# Side-chain changes in a helical minibinder against UPF0311 protein FP816_20790

The site on the bacterial UPF0311 protein FP816_20790 poses a problem of mixed chemistry. A binder must cover nonpolar side chains, largely on strands, while accommodating prolines, exposed backbone groups and scattered charges. The starting design is a helical minibinder of 92 residues. All structures and outcomes here are computed rather than measured, with each change's effect inferred from a prediction of the complex.

Target sequence: MESNPLPNEIHTEFVFEAKVGIGSTLVIGPSSRGKSQLIPITGGTFSGPNIQGTVVPGGADWQCTRPDGVMTICARYTLKTHDNALISVVNKGLVHMGKNPDGSPLVYVRTVPAFEAPVGPYDWLNKSIFLGTLTLAPPRDKQVIIRVYRVF

Starting binder sequence: MTPEERAEMEEIRRELMRQTGEVRRYVESVVAHTGNEKGKALLNEKMQLVDERVDLFNQAMDEGDVDKIVSIAQQALLMLSGLEALASVYEN

Predicted complex (target, then binder):
């Protein structure tokens, strides 16, 4: 049984992992903000203790790489639960490379997915802040692995 | 590590090395041709971080630690995608 966090502390709990299929990069090109590109989302699956299903094809991740090396991401897509609920997702985040305090290499990736779930069993998605991570599976141009955590 | 796990990890290694080579060649081309000295320095810095991550990957391969191998490879692939995107900022 998980204890409640103290009022002035943050606690997280795993919600689901998604394996998101991606298509070929579509380069938009340079702008005043940096260089923009679009990564199509071709489908996928997601699974967690209390929610699971598929990723609806047709979304995309709008990415912009700033001259300082920080990439902003903004992925928009739909999840379809095993019991046919459709959940809208807008997942924004930052990705960049740096060093840990001990000098070892670090890739920083943190996202803030926002959900819009219909009235029903997944309404808890509308009532919390969520955080996420993102990694790539080999080969890196086919699949993104996303993990989502609920903030308490 | 089982023989099946070894084969899978070797496939991950081949793919990581292939993609690292592709991205390195692209970065080197951009560094050679860009007029932006801050961009050159940044690209070289980030390429070095990738090289260090690949060294950690090779150490994990030598140790035979499957979970570590997979984790480091996933991070390295994300770094390669970021480095490639950064190189494209300075391509001209």
């Amino acid at each position: 049984m998980e204890s409640n966090p103290l009022p002035n502390e943050i606690h997280t709990e795993f919600v689901f992992e998604a394996k998101v299929g991606i298509g070929s990069t579509l380069v938009i090109g340079p702008s005043s903000r940096g260089k923009s590109q679009l990564i199509p989302i071709t489908g996928g699956t997601f699974s967690g203790p209390n929610i699971q299903g598929t990723v609806v094809p047709g979304g995309a991740d709008w990415q912009c790489t700033r001259p300082d090396g920080v990439m902003t991401i903004c992925a928009r897509y739909t999840l379809k639960t095993h019991d046919n609920a459709l959940i809208s997702v807008v997942n924004k985040g930052l990705v960049h490379m740096g060093k840990n305090p001990d000098g070892s290499p670090l890739v920083y990736v943190r996202t803030v997915p926002a959900f819009e779930a219909p009235v029903g069993p997944y309404d808890w998605l509308n009532k919390s802040i969520f955080l996420g991570t993102l990694t790539l599976a080999p080969p890196r141009d086919k699949q993104v692995i996303i993990r989502v955590y609920r903030v308490f | 590590m089982t023989p099946e796990e070894r084969a899978e990890m070797e496939e991950i290694r081949r793919e990581l090395m292939r993609q690292t080579g592709e991205v390195r060649r692209y970065v080197e081309s951009v560094v050679a041709h860009t007029g932006n000295e801050k961009g050159k320095a940044l690209l070289n810095e980030k390429m070095q971080l990738v090289d260090e991550r690949v060294d950690l990957f090779n150490q994990a391969m030598d140790e035979g630690d499957v979970d570590k191998i997979v984790s480091i490879a996933q991070q390295a692939l994300l770094m390669l995608s970021g480095l490639e995107a950064l190189a494209s900022v300075y391509e001209n």

Each variant is built on the working design, the best so far, and replaces it only if predicted to bind better.

## 1. E91R

E91R may render the binder far less potent than the starting design. On binder helix 3, E91 only grazes target K35, and arginine finds no steady partner. Nonpolar contacts with target V107, L134 and P138 also lapse. Reversing the charge near a lysine plausibly causes repulsion that unsettles the helix.

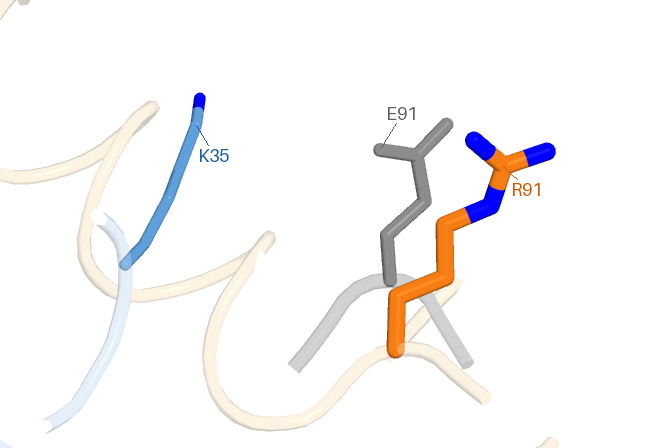
E91R near target K35, with the old side chain gray, the new one orange and target residues blue. The close-ups each come from a single predicted structure, whose polar contacts are dashed; some don't hold up in repeat predictions, and the text doesn't count them.

## 2. L42K

The L42K variant is set against the working design, and its predicted binding is greatly inferior. L42, on binder helix 2, rests against target D68. Lysine might seem a natural partner for aspartate, but it cannot be placed with confidence, so the cause remains uncertain.

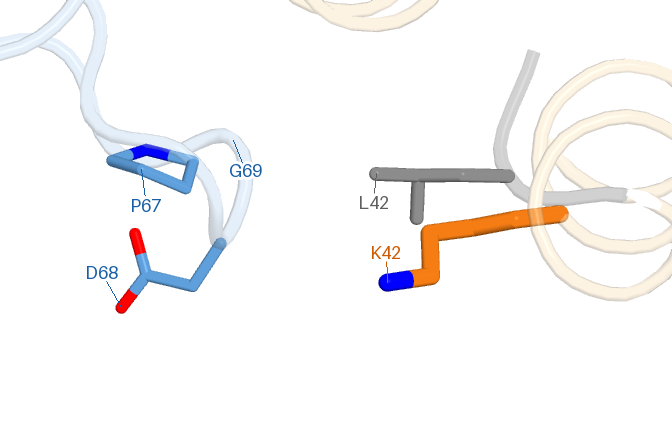
L42K beside target P67, D68 and G69.

## 3. Q74E and L77F

Bottom line on Q74E with L77F: improved predicted binding. On binder helix 3, glutamate keeps the glutamine's contacts with target T135 and L136 and adds I145. Phenylalanine retains target P138 and trades L136 for P139, while binder I12 leaves P138. Aromatic rings suit proline surfaces, which may help, but neither change is tested alone. Both enter the working design.

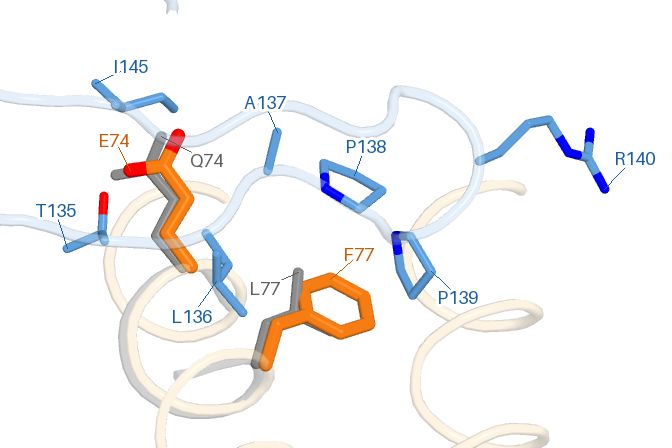
Q74E and L77F along target T135 to R140, with I145.

## 4. K46M and E74N

K46M with E74N may render the binder much less potent than the working design. On binder helix 2, methionine still touches target M97 but cannot make the lysine's hydrogen bond to its backbone. The shorter N74 loses target I145 and only skims T135 to P138. Binder E52, R53 and L56 also release target P105. Either change could be responsible.

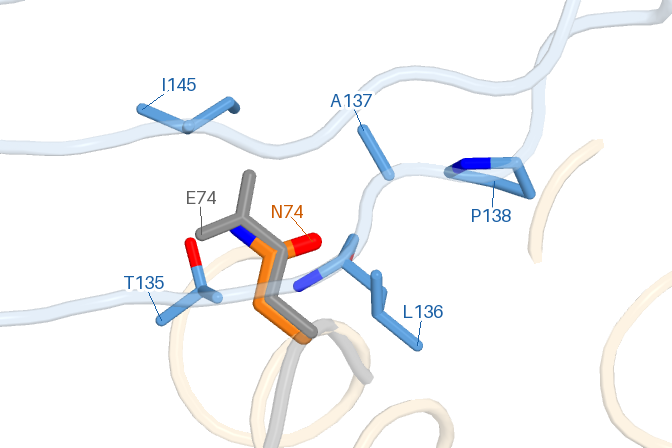
E74N beside target T135 to P138 and I145.

## 5. E74V and V89I

Set against the working design, the E74V and V89I variant shows markedly inferior predicted binding. V74 keeps target T135 and L136 but loses I145. Near the end of binder helix 3, isoleucine adds target K35 to the valine's contacts with T65 and P67. Binder F77 loses target P138, and binder L78 loses V109 and L134, suggesting that the pair loosens the nonpolar center.

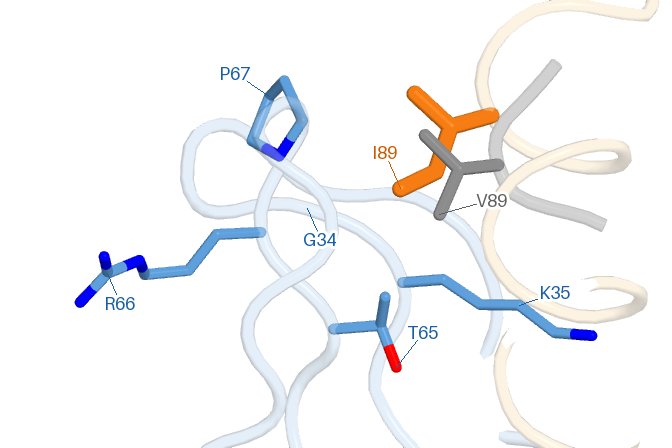
V89I among target K35, T65, R66 and P67.

## 6. L86M

Bottom line on L86M: much poorer predicted binding. On binder helix 3, leucine touches target T65 and G69, whereas methionine keeps only G69. Binder A85 loses target T65 and binder V89 loses P67, although binder I12 regains P138. A long, unbranched side chain may fit poorly here, but the contacts alone do not explain so large a drop.

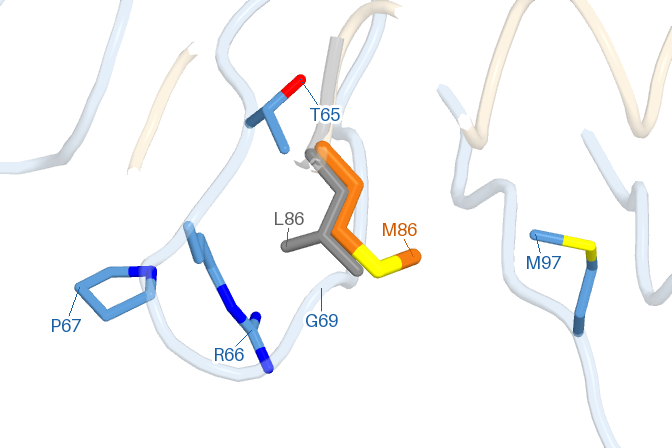
L86M near target T65, P67, G69 and M97.

## 7. E15Q

E15Q may render the binder more potent than the working design, and it is carried forward. On binder helix 1, glutamate touches target P139 and forms a salt bridge with R140. Glutamine keeps the proline contact and instead hydrogen-bonds to the R140 backbone, while binder E11 pairs with the arginine's charge. The amide, which can donate a hydrogen bond, probably lets the helix engage both parts of R140.

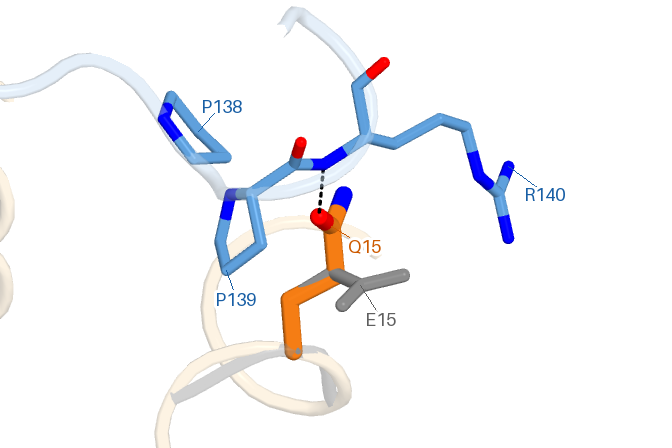
E15Q beside target P138, P139 and R140.

## 8. F77Y and L78V

The F77Y and L78V variant is compared with the working design, and its computed binding is inferior. Tyrosine adds target L136 and A137 to the ring's proline contacts. Binder L78 nestles among target V95, V107, V109, L134 and L136, whereas valine reaches only T135 and L136. Binder Q15 also loses its backbone hydrogen bond. An underfilled hydrophobic patch is a likely cause, though the changes are not separated.

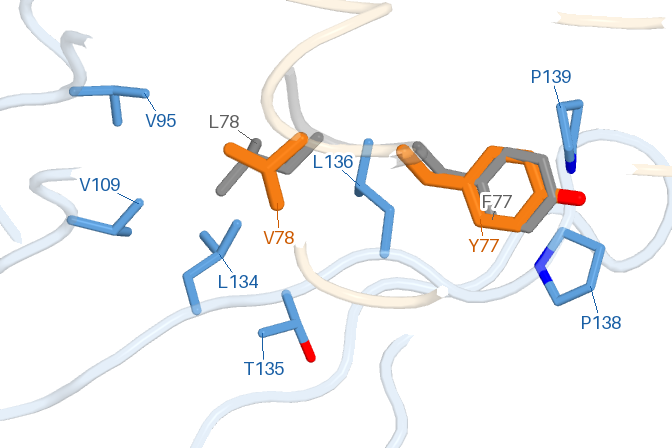
F77Y and L78V against target V95, V109, L134 to L136, P138 and P139.

## 9. L83I and S88N

Bottom line on L83I with S88N: poorer predicted binding. On binder helix 3, isoleucine settles against target M97, which leucine only brushes. Asparagine preserves the serine's backbone hydrogen bond to target K35 and adds a side-chain bond. However, binder L49, E52 and R53 disengage from target P105, so the local gains may come at the expense of helix 2.

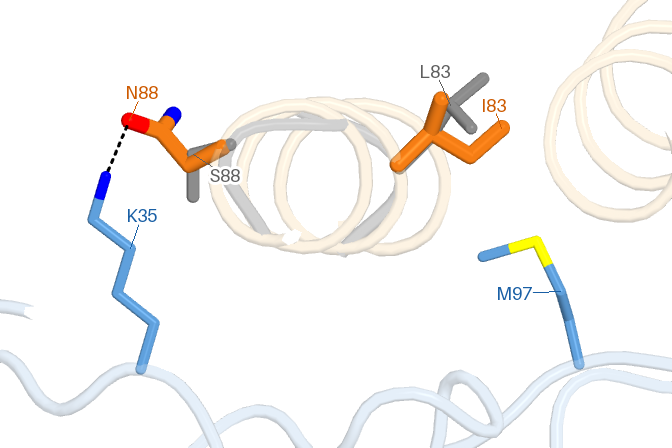
L83I and S88N with target M97 and K35.

## 10. K46L

K46L may render the binder far less potent than the working design. Leucine touches target M97, G98 and K99 but forfeits the lysine's hydrogen bond to the M97 backbone. Binder E45 gains a salt bridge to target K99, yet binder L42 leaves D68, and binder E11 and Q15 lose their bonds to R140. Methionine lacks the same backbone bond, suggesting that the lysine amine helps position the binder.

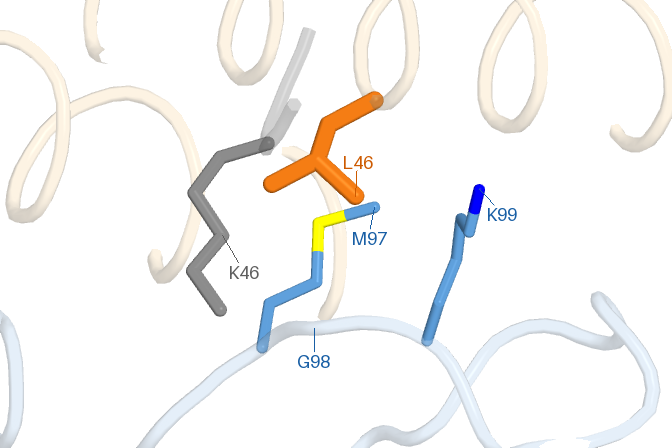
K46L beside target M97, G98 and K99.

## 11. R13K

Set against the working design, R13K is essentially indistinguishable in predicted binding and is not kept. Neither side chain, on binder helix 1, makes a steady target contact, and the positive charge is conserved.

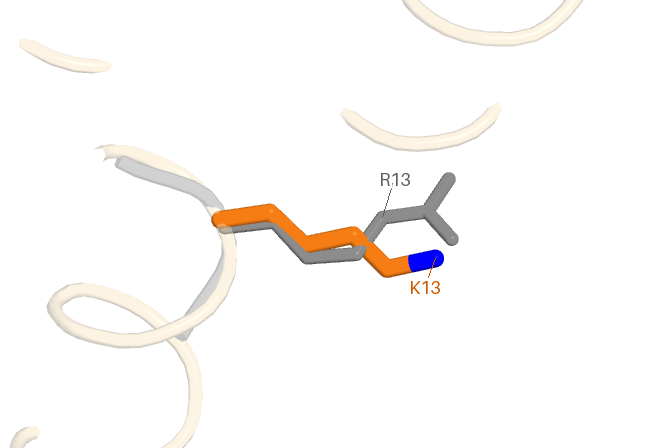
R13K, with no target residue close enough to be drawn.

## 12. R53L

Bottom line on R53L: predicted binding about the same, so arginine stays. On binder helix 2, a hydrogen bond to the backbone of target P105 gives way to nonpolar contact with that proline, and binder Q75 loses target V107. P105 apparently accepts either kind of partner.

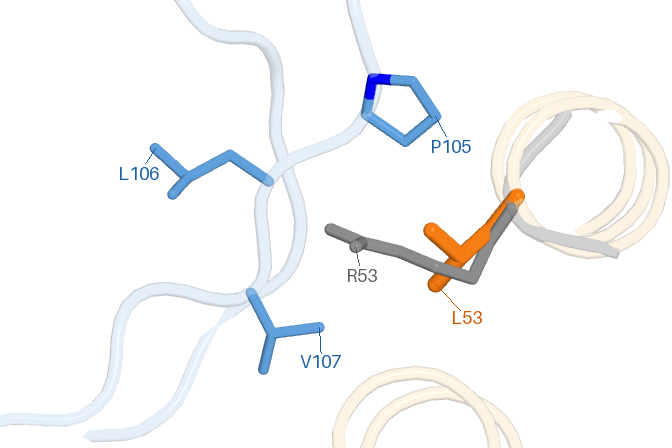
R53L beside target P105, L106 and V107.

## 13. Y90F

Y90F may leave the binder about as potent as the working design, and it is not adopted. At the end of binder helix 3, removing the hydroxyl eliminates a hydrogen bond to the backbone of target P67, but the ring still lies against that proline. Binder E74 gains a backbone hydrogen bond with target L136. The hydroxyl appears dispensable.

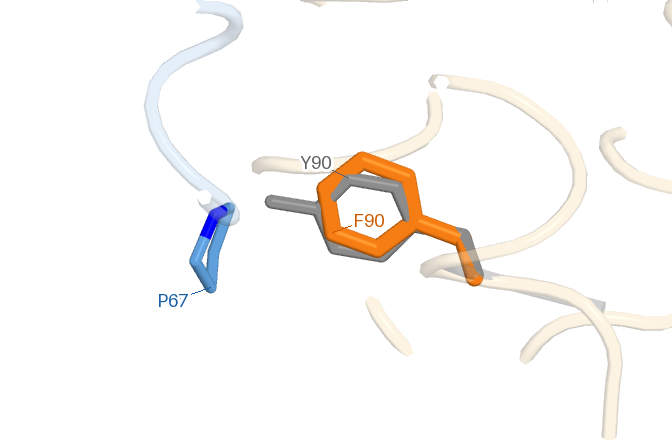
Y90F against target P67.

## 14. F77M and L86V

The F77M and L86V variant is nearly indistinguishable from the working design in computed binding and is set aside. M77 keeps target P138 and exchanges P139 for L136 and R140. Binder E11 and Q15 lose their bonds to target R140, but binder Q19 bonds to its backbone, perhaps compensating. V86 loses target T65 just as M86 does, so that loss alone is unlikely to explain the L86M result.

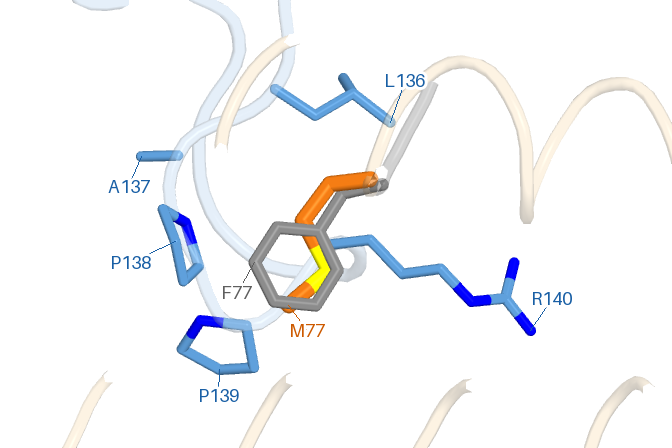
F77M along target L136 to R140.

## 15. Q19W

Bottom line on Q19W: predicted binding largely unaffected, so glutamine stays. On binder helix 1, Q19 has only marginal contact with target P139. Tryptophan lies against both L136 and P139, and binder F77 gains target A137, but the added contact brings no evident benefit.

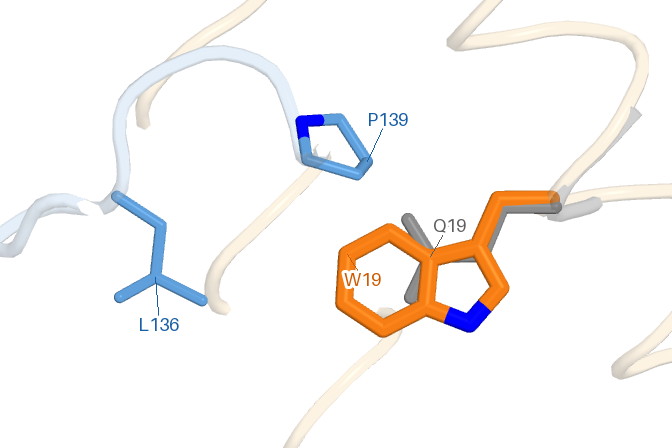
Q19W beside target L136 and P139.

## The final design and what the target wants

The best design overall is variant 7, carrying E15Q, Q74E and L77F. It is predicted to bind far better than the starting design, with a confidently modelled interface.

Final binder sequence: MTPEERAEMEEIRRQLMRQTGEVRRYVESVVAHTGNEKGKALLNEKMQLVDERVDLFNQAMDEGDVDKIVSIAEQAFLMLSGLEALASVYEN

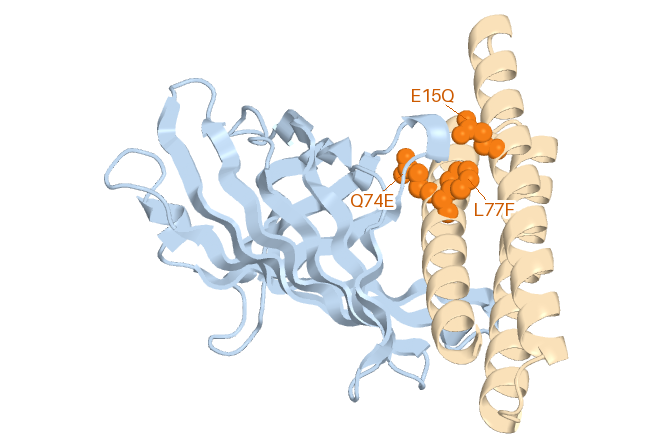
The final complex, with the target pale blue, the binder pale orange and the side chains that differ from the start as orange spheres.

The predictions favor a nonpolar center with well-placed polar groups around it. Binder L78 fills the patch around target V95, V107, V109, L134 and L136, while binder M79 and L49 cover target M97. Binder F77 against target P138 and P139 and binder E74 reaching target I145 are favored as a pair. The clearest polar preferences are binder K46 for the target M97 backbone and binder Q15 for the R140 backbone, with binder E11 meeting that arginine's charge.

The predictions disfavor lysine at binder position 42, arginine at 91, methionine at 86 and a nonpolar replacement for K46. Shorter side chains at 74 and 78 also fare poorly, though only in paired changes. Binder positions 13, 19, 53 and 90 tolerate the replacements tried. Extra local contact is a poor guide, since several variants gain it while loosening their modelled hold elsewhere.